Client: What chemical problem does this site pose for a minibinder?

Consultant: The target, annotated as polyketide cyclase / dehydrase and lipid transport, presents mostly nonpolar side chains on helices, strands and loops, with a few polar groups among them. A binder must cover that greasy surface without stranding hydrogen-bonding groups. Every structure and outcome here is a computed prediction, not an assay measurement.

Client: Here is the target: MTIPEPRPAGDRAADRTPLDPPGDEAASAAQAGLGDAVQPGAGEVTATVIVNAPAARVFAALLDWERQSDWIPFTRVRLVAGDGGEGSSVEAVTQVGPAVLRDEMRVVKVDRPYEIRVVHYGKVLRGPGVMRCTPMDGDRTQVVWHEWFHLPAGAAGKVAWPVLWPGSKVSLIQALRRFARLVETGELP

And the three-helix starting binder: DDPLTPEERALIALGLAGQLSATGDEDELQRSVDEARAKDAKDDPRGRRFLDAFWDEYREVLRR

Computed backbone of the complex, before any changes:
């Protein structure tokens, strides 16, 4: 079994810049899942890391959902349904003391080795998310993780984001740095 | 005077996880909370209650 070939050159990550937002279909799916309570002004969180490993290895490590428990702090991740590919359901539970957050996701696109798209459809975290791999010279890979979060309706959602934003950004960067270390040491995949 | 909803309490978990994993600067967080309380929650008692609850829980975690 050889590692799957990347898509043809026209579709390869060399033609994609990090930070491209998801297409209208992904945004529409996220909005439909939120129903009538969609809140404007959702926050965006993006983080980027360079991993010293080929894109195929990096991508395989990202797609191993339950191993996210090893690099996302305070968080346990379970594959609830499916095999981890398109159509799968993934649950992440973050807990600090008595405070608990459940993040429910559906995998909506897997484009090996370039891109994974999810939709967050829980009661708190809603919106599309993307993890994108861009191959670089020297067997390196740029990983971009981007989330378009729509927080729950109501005043708390409006005031929470200014306070949560800096921590959410930094924590995602730190998680990606831990991910990169684990891939580079051979502990992932 | 209604208690926080389960969703509001879950947002506290997100904030705590973020601040603690980022080796958070307590003074900077306090300033951010105070600013949100004065500006974004100025005419919003429920927003102020959320910010107060978040700050109290953050302090409690640090005391351990």
């Amino acid at each position: 079994m050889t590692i799957p070939e990347p898509r043809p050159a026209g579709d390869r990550a060399a033609d994609r810049t990090p930070l491209d937002p998801p297409g209208d279909e992904a945004a529409s799916a996220a909005q439909a899942g939120l129903g009538d309570a969609v809140q404007p002004g959702a926050g965006e969180v993006t983080a980027t890391v360079i991993v010293n490993a080929p894109a195929a290895r990096v991508f395989a490590a990202l797609l191993d959902w339950e191993r996210q428990s090893d690099w996302i702090p305070f968080t346990r991740v379970r594959l609830v349904a499916g095999d981890g590919g398109e159509g799968s359901s993934v649950e992440a539970v973050t807990q600090v003391g008595p405070a608990v957050l459940r993040d429910e996701m559906r995998v909506v696109k897997v484009d090996r080795p370039y891109e994974i798209r999810v939709v967050h459809y829980g009661k708190v975290l809603r919106g599309p998310g993307v993890m994108r791999c861009t191959p670089m010279d020297g067997d390196r890979t740029q990983v971009v993780w981007h989330e378009w979060f729509h927080l729950p309706a109501g005043a708390a959602g409006k005031v929470a984001w200014p306070v949560l934003w800096p921590g959410s950004k930094v924590s995602l960067i730190q998680a990606l740095r831990r991910f990169a270390r684990l891939v580079e040491t051979g502990e992932l995949p | 005077d209604d208690p926080l909803t389960p969703e509001e309490r879950a947002l506290i978990a997100l904030g705590l996880a973020g601040q603690l994993s980022a080796t958070g600067d307590e003074d900077e967080l306090q300033r951010s909370v105070d600013e949100a309380r004065a500006k974004d929650a100025k005419d919003d008692p429920r927003g102020r209650r959320f910010l107060d609850a978040f700050w109290d829980e953050y302090r409690e975690v640090l005391r351990r």

The binder ends at residue 64, so higher numbers belong to the target. How does a design with V33I and K42P fare?

Consultant: It ranks lower than the start, which remains the current lead. V33 in helix 2 grazes target V163, whereas I33 makes no lasting contact, and position 42 makes none either way. Binder D40 loses V159 while L51 gains it. Proline may unsettle the helix.

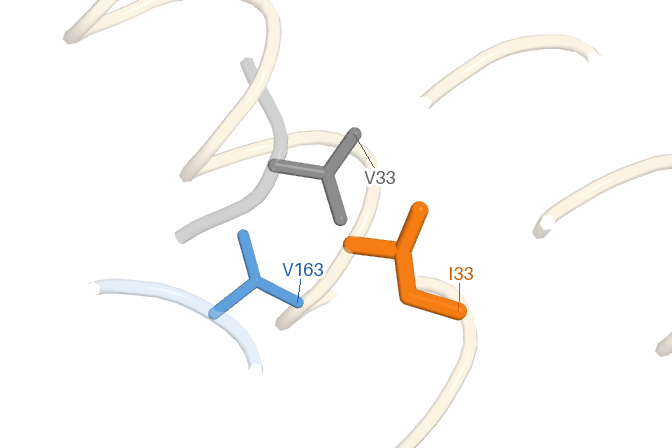
V33I near target V163, with the old side chain gray, the new one orange and target residues blue. Each close-up shows one of several predicted models, with close polar atoms joined by dashes; the text counts only contacts that most of the models share.

Client: What about G47Y with L51I in helix 3?

Consultant: The calculation strongly disfavors them and cannot place the binder reliably. G47 brushes target V159 and L51 rests against V163. Tyrosine may need more room than glycine leaves, and isoleucine branches nearer the backbone than leucine.

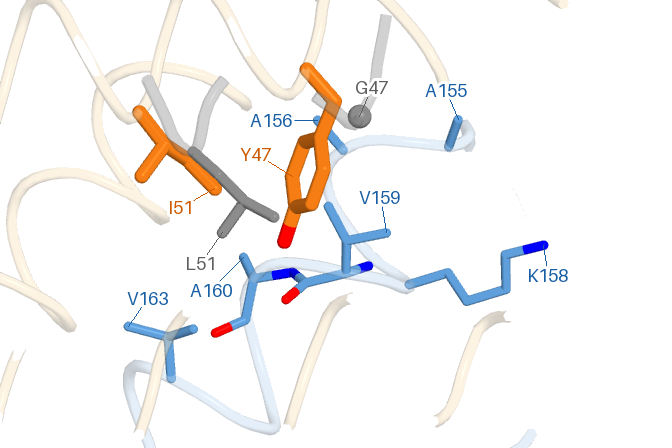
G47Y and L51I laid onto the earlier pose, near target V159 and V163.

Client: And A10G with A17D in helix 1?

Consultant: These are expected to hurt. A10 lies against target L101, which glycine only skims. D17 keeps alanine's contact with F74, adds T94 and hydrogen-bonds to S171, but partly burying a charge may cost more than that bond returns.

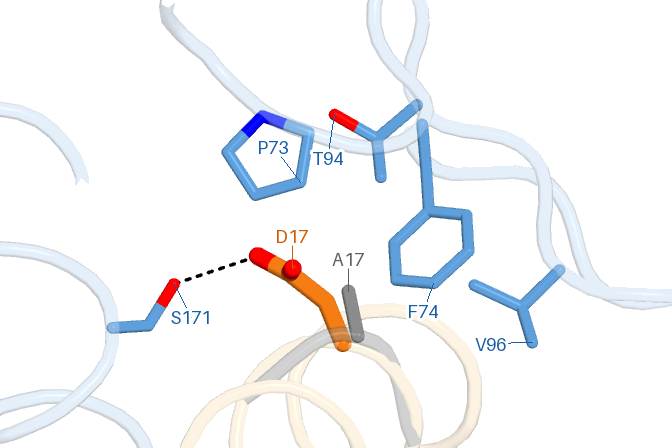
A17D among target F74, T94 and S171.

Client: What happens with A10Y and E57I?

Consultant: They are predicted to be very damaging, leaving no dependable pose. Binder E57 only grazes target P98, while A10 sits against L101, where a tyrosine ring may not fit.

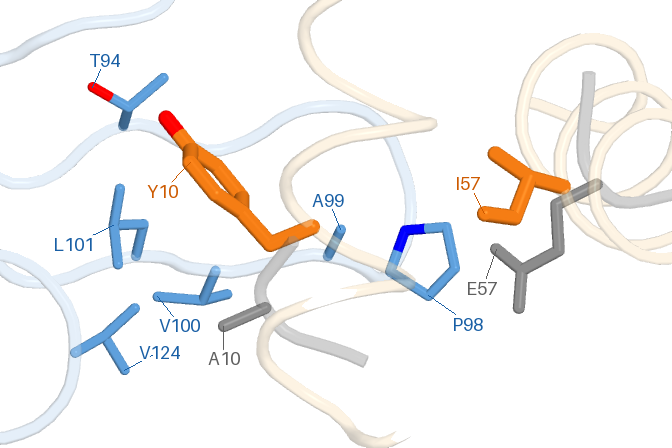
A10Y and E57I near target P98, V100 and L101.

Client: How about L16P and L29A?

Consultant: This design ranks far lower, and its placement is uncertain. L16 covers target V96, and L29 lightly meets V163. Both mutations remove nonpolar surface, and proline, lacking a backbone NH, probably distorts helix 1.

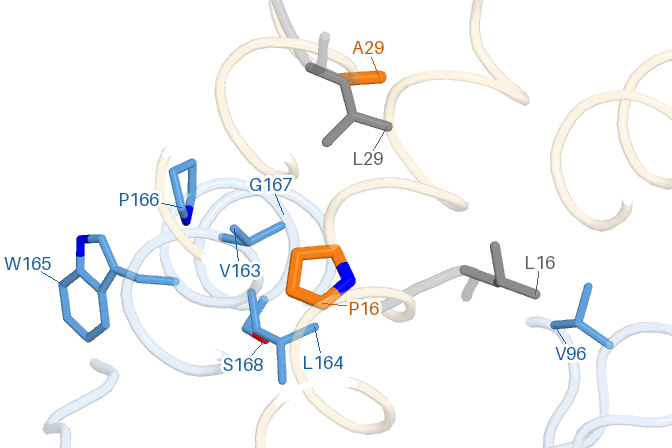
L16P and L29A laid onto the earlier pose, near target V96 and V163.

Client: Suppose E7M and E8M replace two glutamates?

Consultant: The binder is predicted to bind much more weakly, with no trustworthy pose. E7 lies against target K123 and V124, and E8 against A156. Removing negative charge beside a lysine could be the cost.

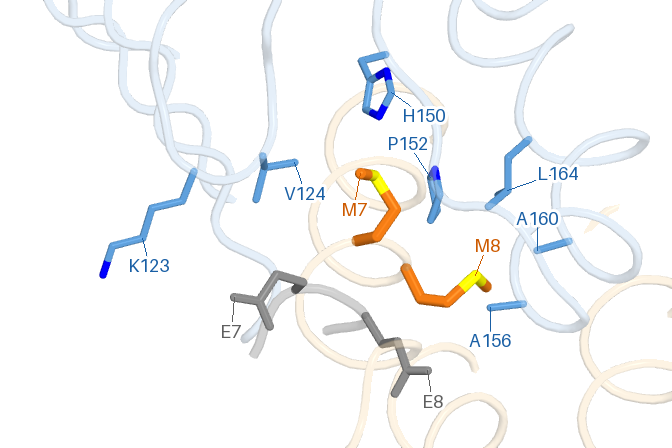
E7M and E8M near target K123, V124 and A156.

Client: And S21Y with D40F?

Consultant: Both together are expected to hurt badly, and no clear pose emerges. Binder S21 meets target S171, and D40 meets V159. Aromatic rings may be too bulky to replace these short side chains.

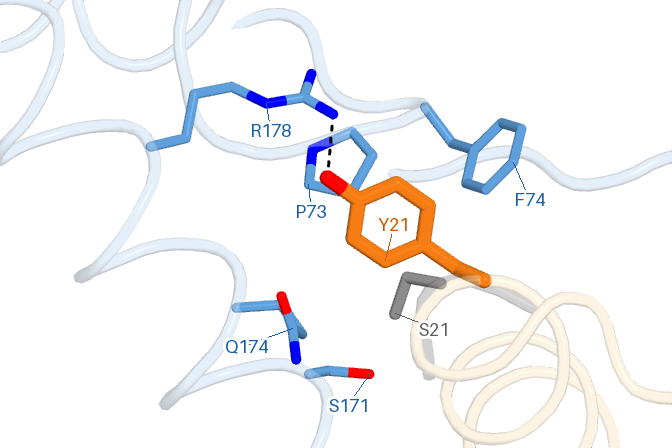
S21Y near target F74, S171 and Q174.

Client: What of E7P and E8Q?

Consultant: The pair is strongly disfavored, again without a reliable placement. The glutamates that meet target K123, V124 and A156 both become neutral, so lost charge is once more a suspect, alongside proline's backbone restriction.

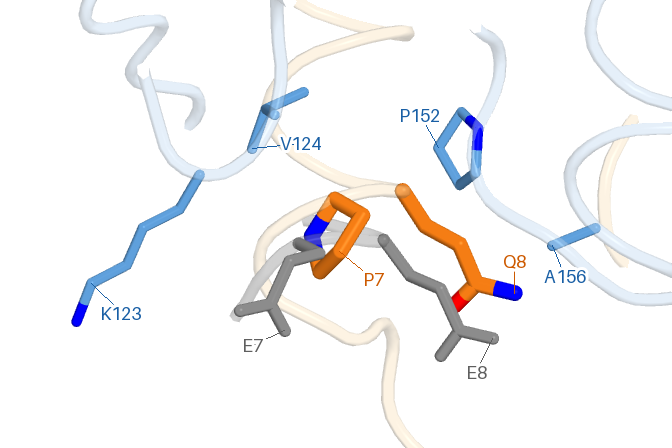
E7P and E8Q near target K123, V124 and A156.

Client: How do E7G and L16F compare?

Consultant: They rank far below the current lead, with the pose unresolved. Glycine removes the side chain beside target K123, and phenylalanine may fit against V96 less neatly than leucine.

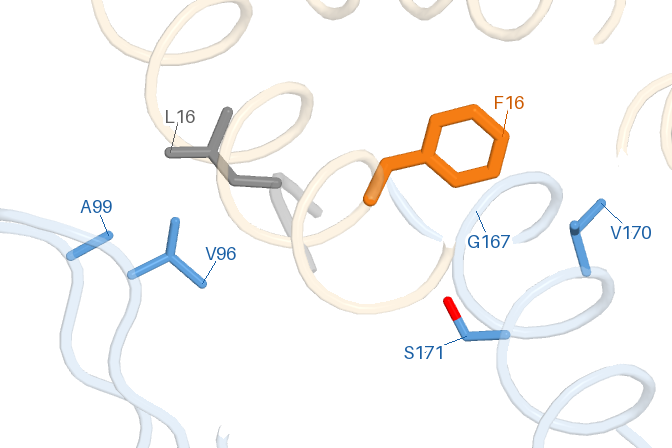
L16F near target V96 and A99.

Client: And A17M with L51H?

Consultant: The predicted damage is large. M17 keeps target F74 and adds P73 and T94, while H51 still meets V163 and binder D40 loses V159. The added contacts don't explain the drop, though polar histidine may suit valine poorly. The start is still the current lead.

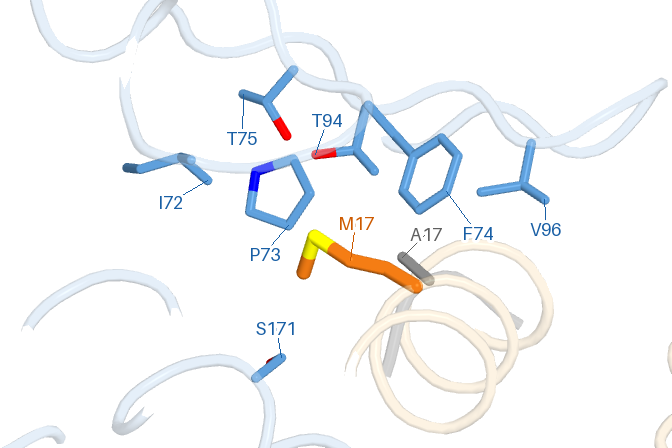
A17M among target P73, F74 and T94.

Client: What about A10G with S32R?

Consultant: This is predicted to be advantageous and becomes the current lead. S32 in helix 2 only brushes target V163, but arginine is long enough to hydrogen-bond to its backbone and lie against P166. G10 loosens the contact with L101, and binder L51 gains V159. Since A10G also appears in a lower-ranked design, arginine is the likelier contributor, though neither mutation is tested alone.

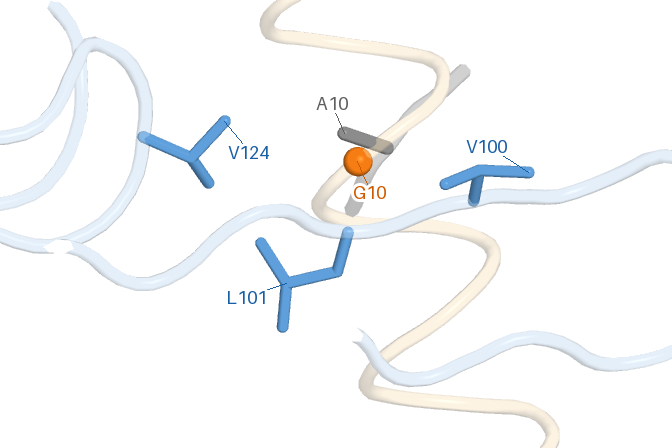
A10G beside target V100, L101 and V124.

Client: On that lead, what do E7I and L16V do?

Consultant: The design ranks lower. I7 still meets target K123 and P152, and V16 still meets V96, though binder S21 loses P73. Lost charge, or two side chains that favor helices less, could be responsible.

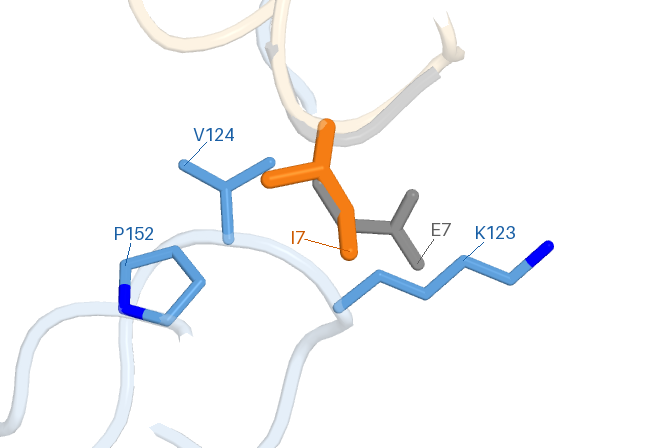
E7I near target K123 and P152.

Client: And G18I with F50V?

Consultant: The calculation favors them, so both join G10 and R32 in the current lead. G18 in helix 1 hardly reaches the target, whereas isoleucine nestles against W165, G167 and S168, plausibly filling a gap. V50 largely gives up phenylalanine's contact with A156 and A160. Binder G10 now forms a backbone-to-backbone hydrogen bond with V100, L11 gains W161 and I12 gains A99, while E8, A17 and S21 shed contacts. The binder appears to reseat, and either mutation could contribute.

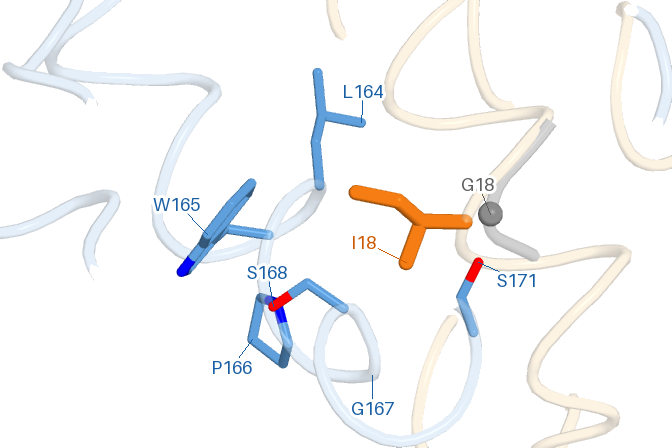
G18I against target W165, G167 and S168.

Client: What follows from E7R and R32S?

Consultant: Much weaker binding is predicted. In the current lead, E7 forms a salt bridge with target K123. R7 bonds to that lysine's backbone instead, but brings positive charge near R126. S32 keeps P166 and loses the hydrogen bond to V163. Both changes plausibly cost something.

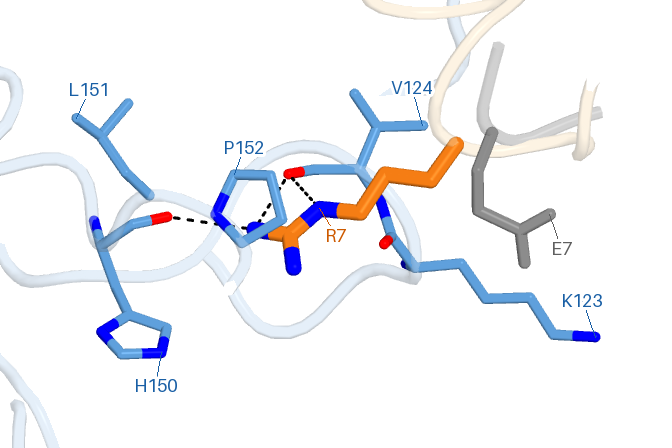
E7R near target K123, V124 and P152.

Client: How about I18G and S21G?

Consultant: They are expected to hurt. G18 loses target W165, and G21 only skims S171, which serine contacts properly. Binder Q19 also loses its hydrogen bonds to the L164 and P166 backbone. Glycines may both leave gaps and loosen the helix.

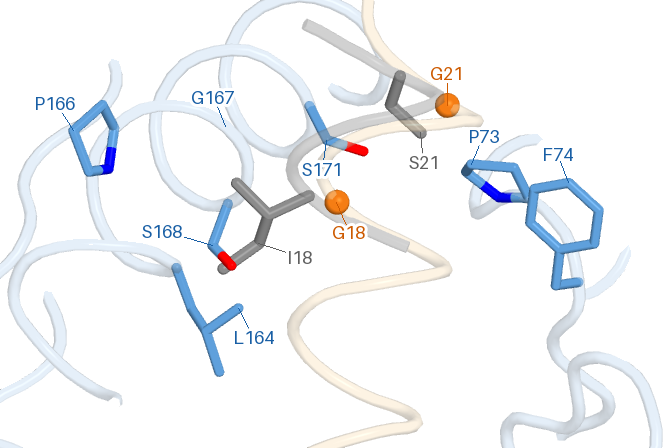
I18G and S21G near target G167, S168 and S171.

Client: And R37V with F54M?

Consultant: That design ranks far lower and has no reliable pose. R37 has no lasting target contact, but F54 in helix 3 covers L164. Flexible methionine may replace the ring poorly, or valine may weaken helix 2.

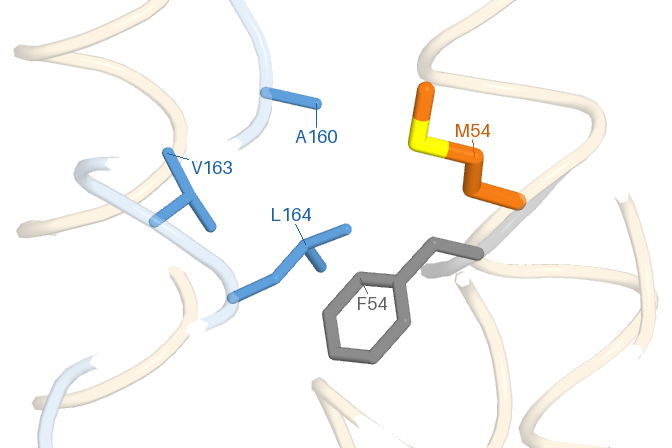
F54M laid onto the earlier pose, near target V163 and L164.

Client: What about L14Y and D44V?

Consultant: They are predicted to be very damaging. Y14 keeps leucine's contacts with target L101 and W161, adds L125 and hydrogen-bonds to S168. However, the bonds from binder G10 to V100 and Q19 to P166 disappear, and I18 leaves W165, suggesting the ring displaces helix 1. In the binder's loop, V44 loses aspartate's contacts with A155 and V159.

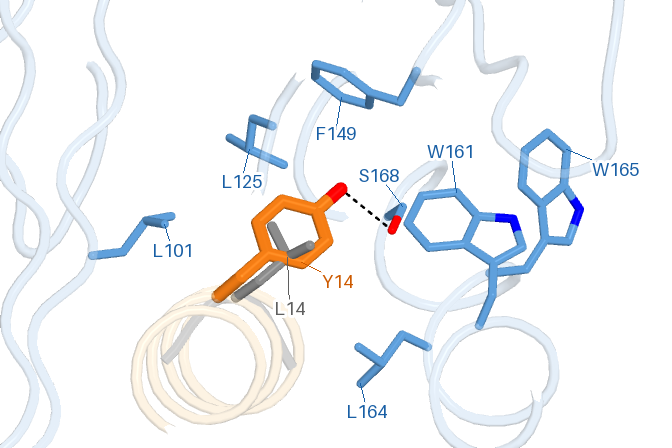
L14Y among target L101, L125, W161 and S168.

Client: And E8A with Q19M?

Consultant: The calculation strongly disfavors this pair and finds no convincing pose. E8 only grazes target A156, but Q19 hydrogen-bonds to the backbone of L164 and P166. Methionine cannot replace those bonds, which may explain the loss.

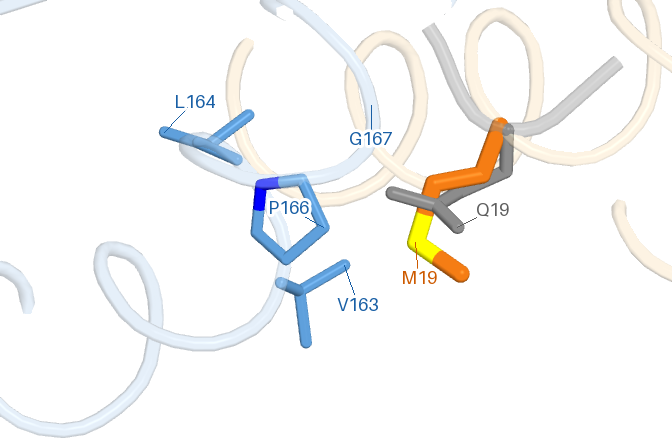
Q19M near target L164 and P166.

Client: Which design is best overall?

Consultant: The one carrying A10G, G18I, S32R and F50V. It ranks far above the start, with a confidently predicted interface.

Its sequence is: DDPLTPEERGLIALGLAIQLSATGDEDELQRRVDEARAKDAKDDPRGRRVLDAFWDEYREVLRR

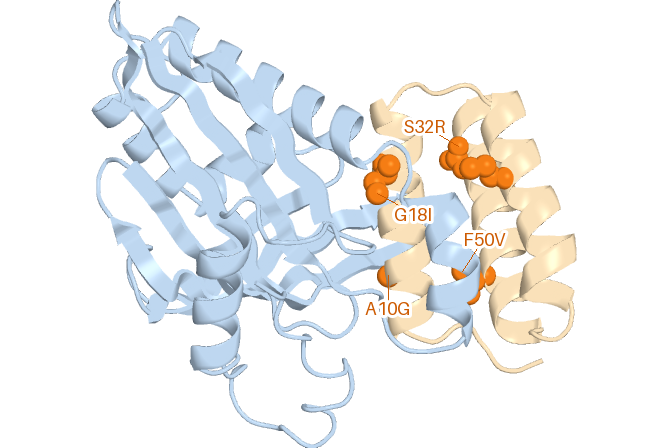
The final complex, with the target pale blue, the binder pale orange and side chains that differ from the start as orange spheres.

Client: So what does this target want from a binder?

Consultant: The predictions favor a close-fitting, largely nonpolar helix 1: L11 and L14 against target W161, I12 and A13 against A99, L16 against V96, I18 against W165 and L20 against F74. Small residues suit positions 10 and 21, with G10 bonding to the V100 backbone. Helix 3 supplies hydrophobic L51 and F54 against the target's V159 to L164 stretch.

They also favor precisely placed polar groups: acidic E7 beside target K123, and Q19 and R32 hydrogen-bonding to the backbone at V163, L164 and P166.

Designs that remove those polar groups, put proline in helices or place aromatic rings at binder positions 10, 14, 16, 21 or 47 are disfavored, as are those with aspartate or methionine at 17. Because mutations come in pairs, each individual preference remains an inference.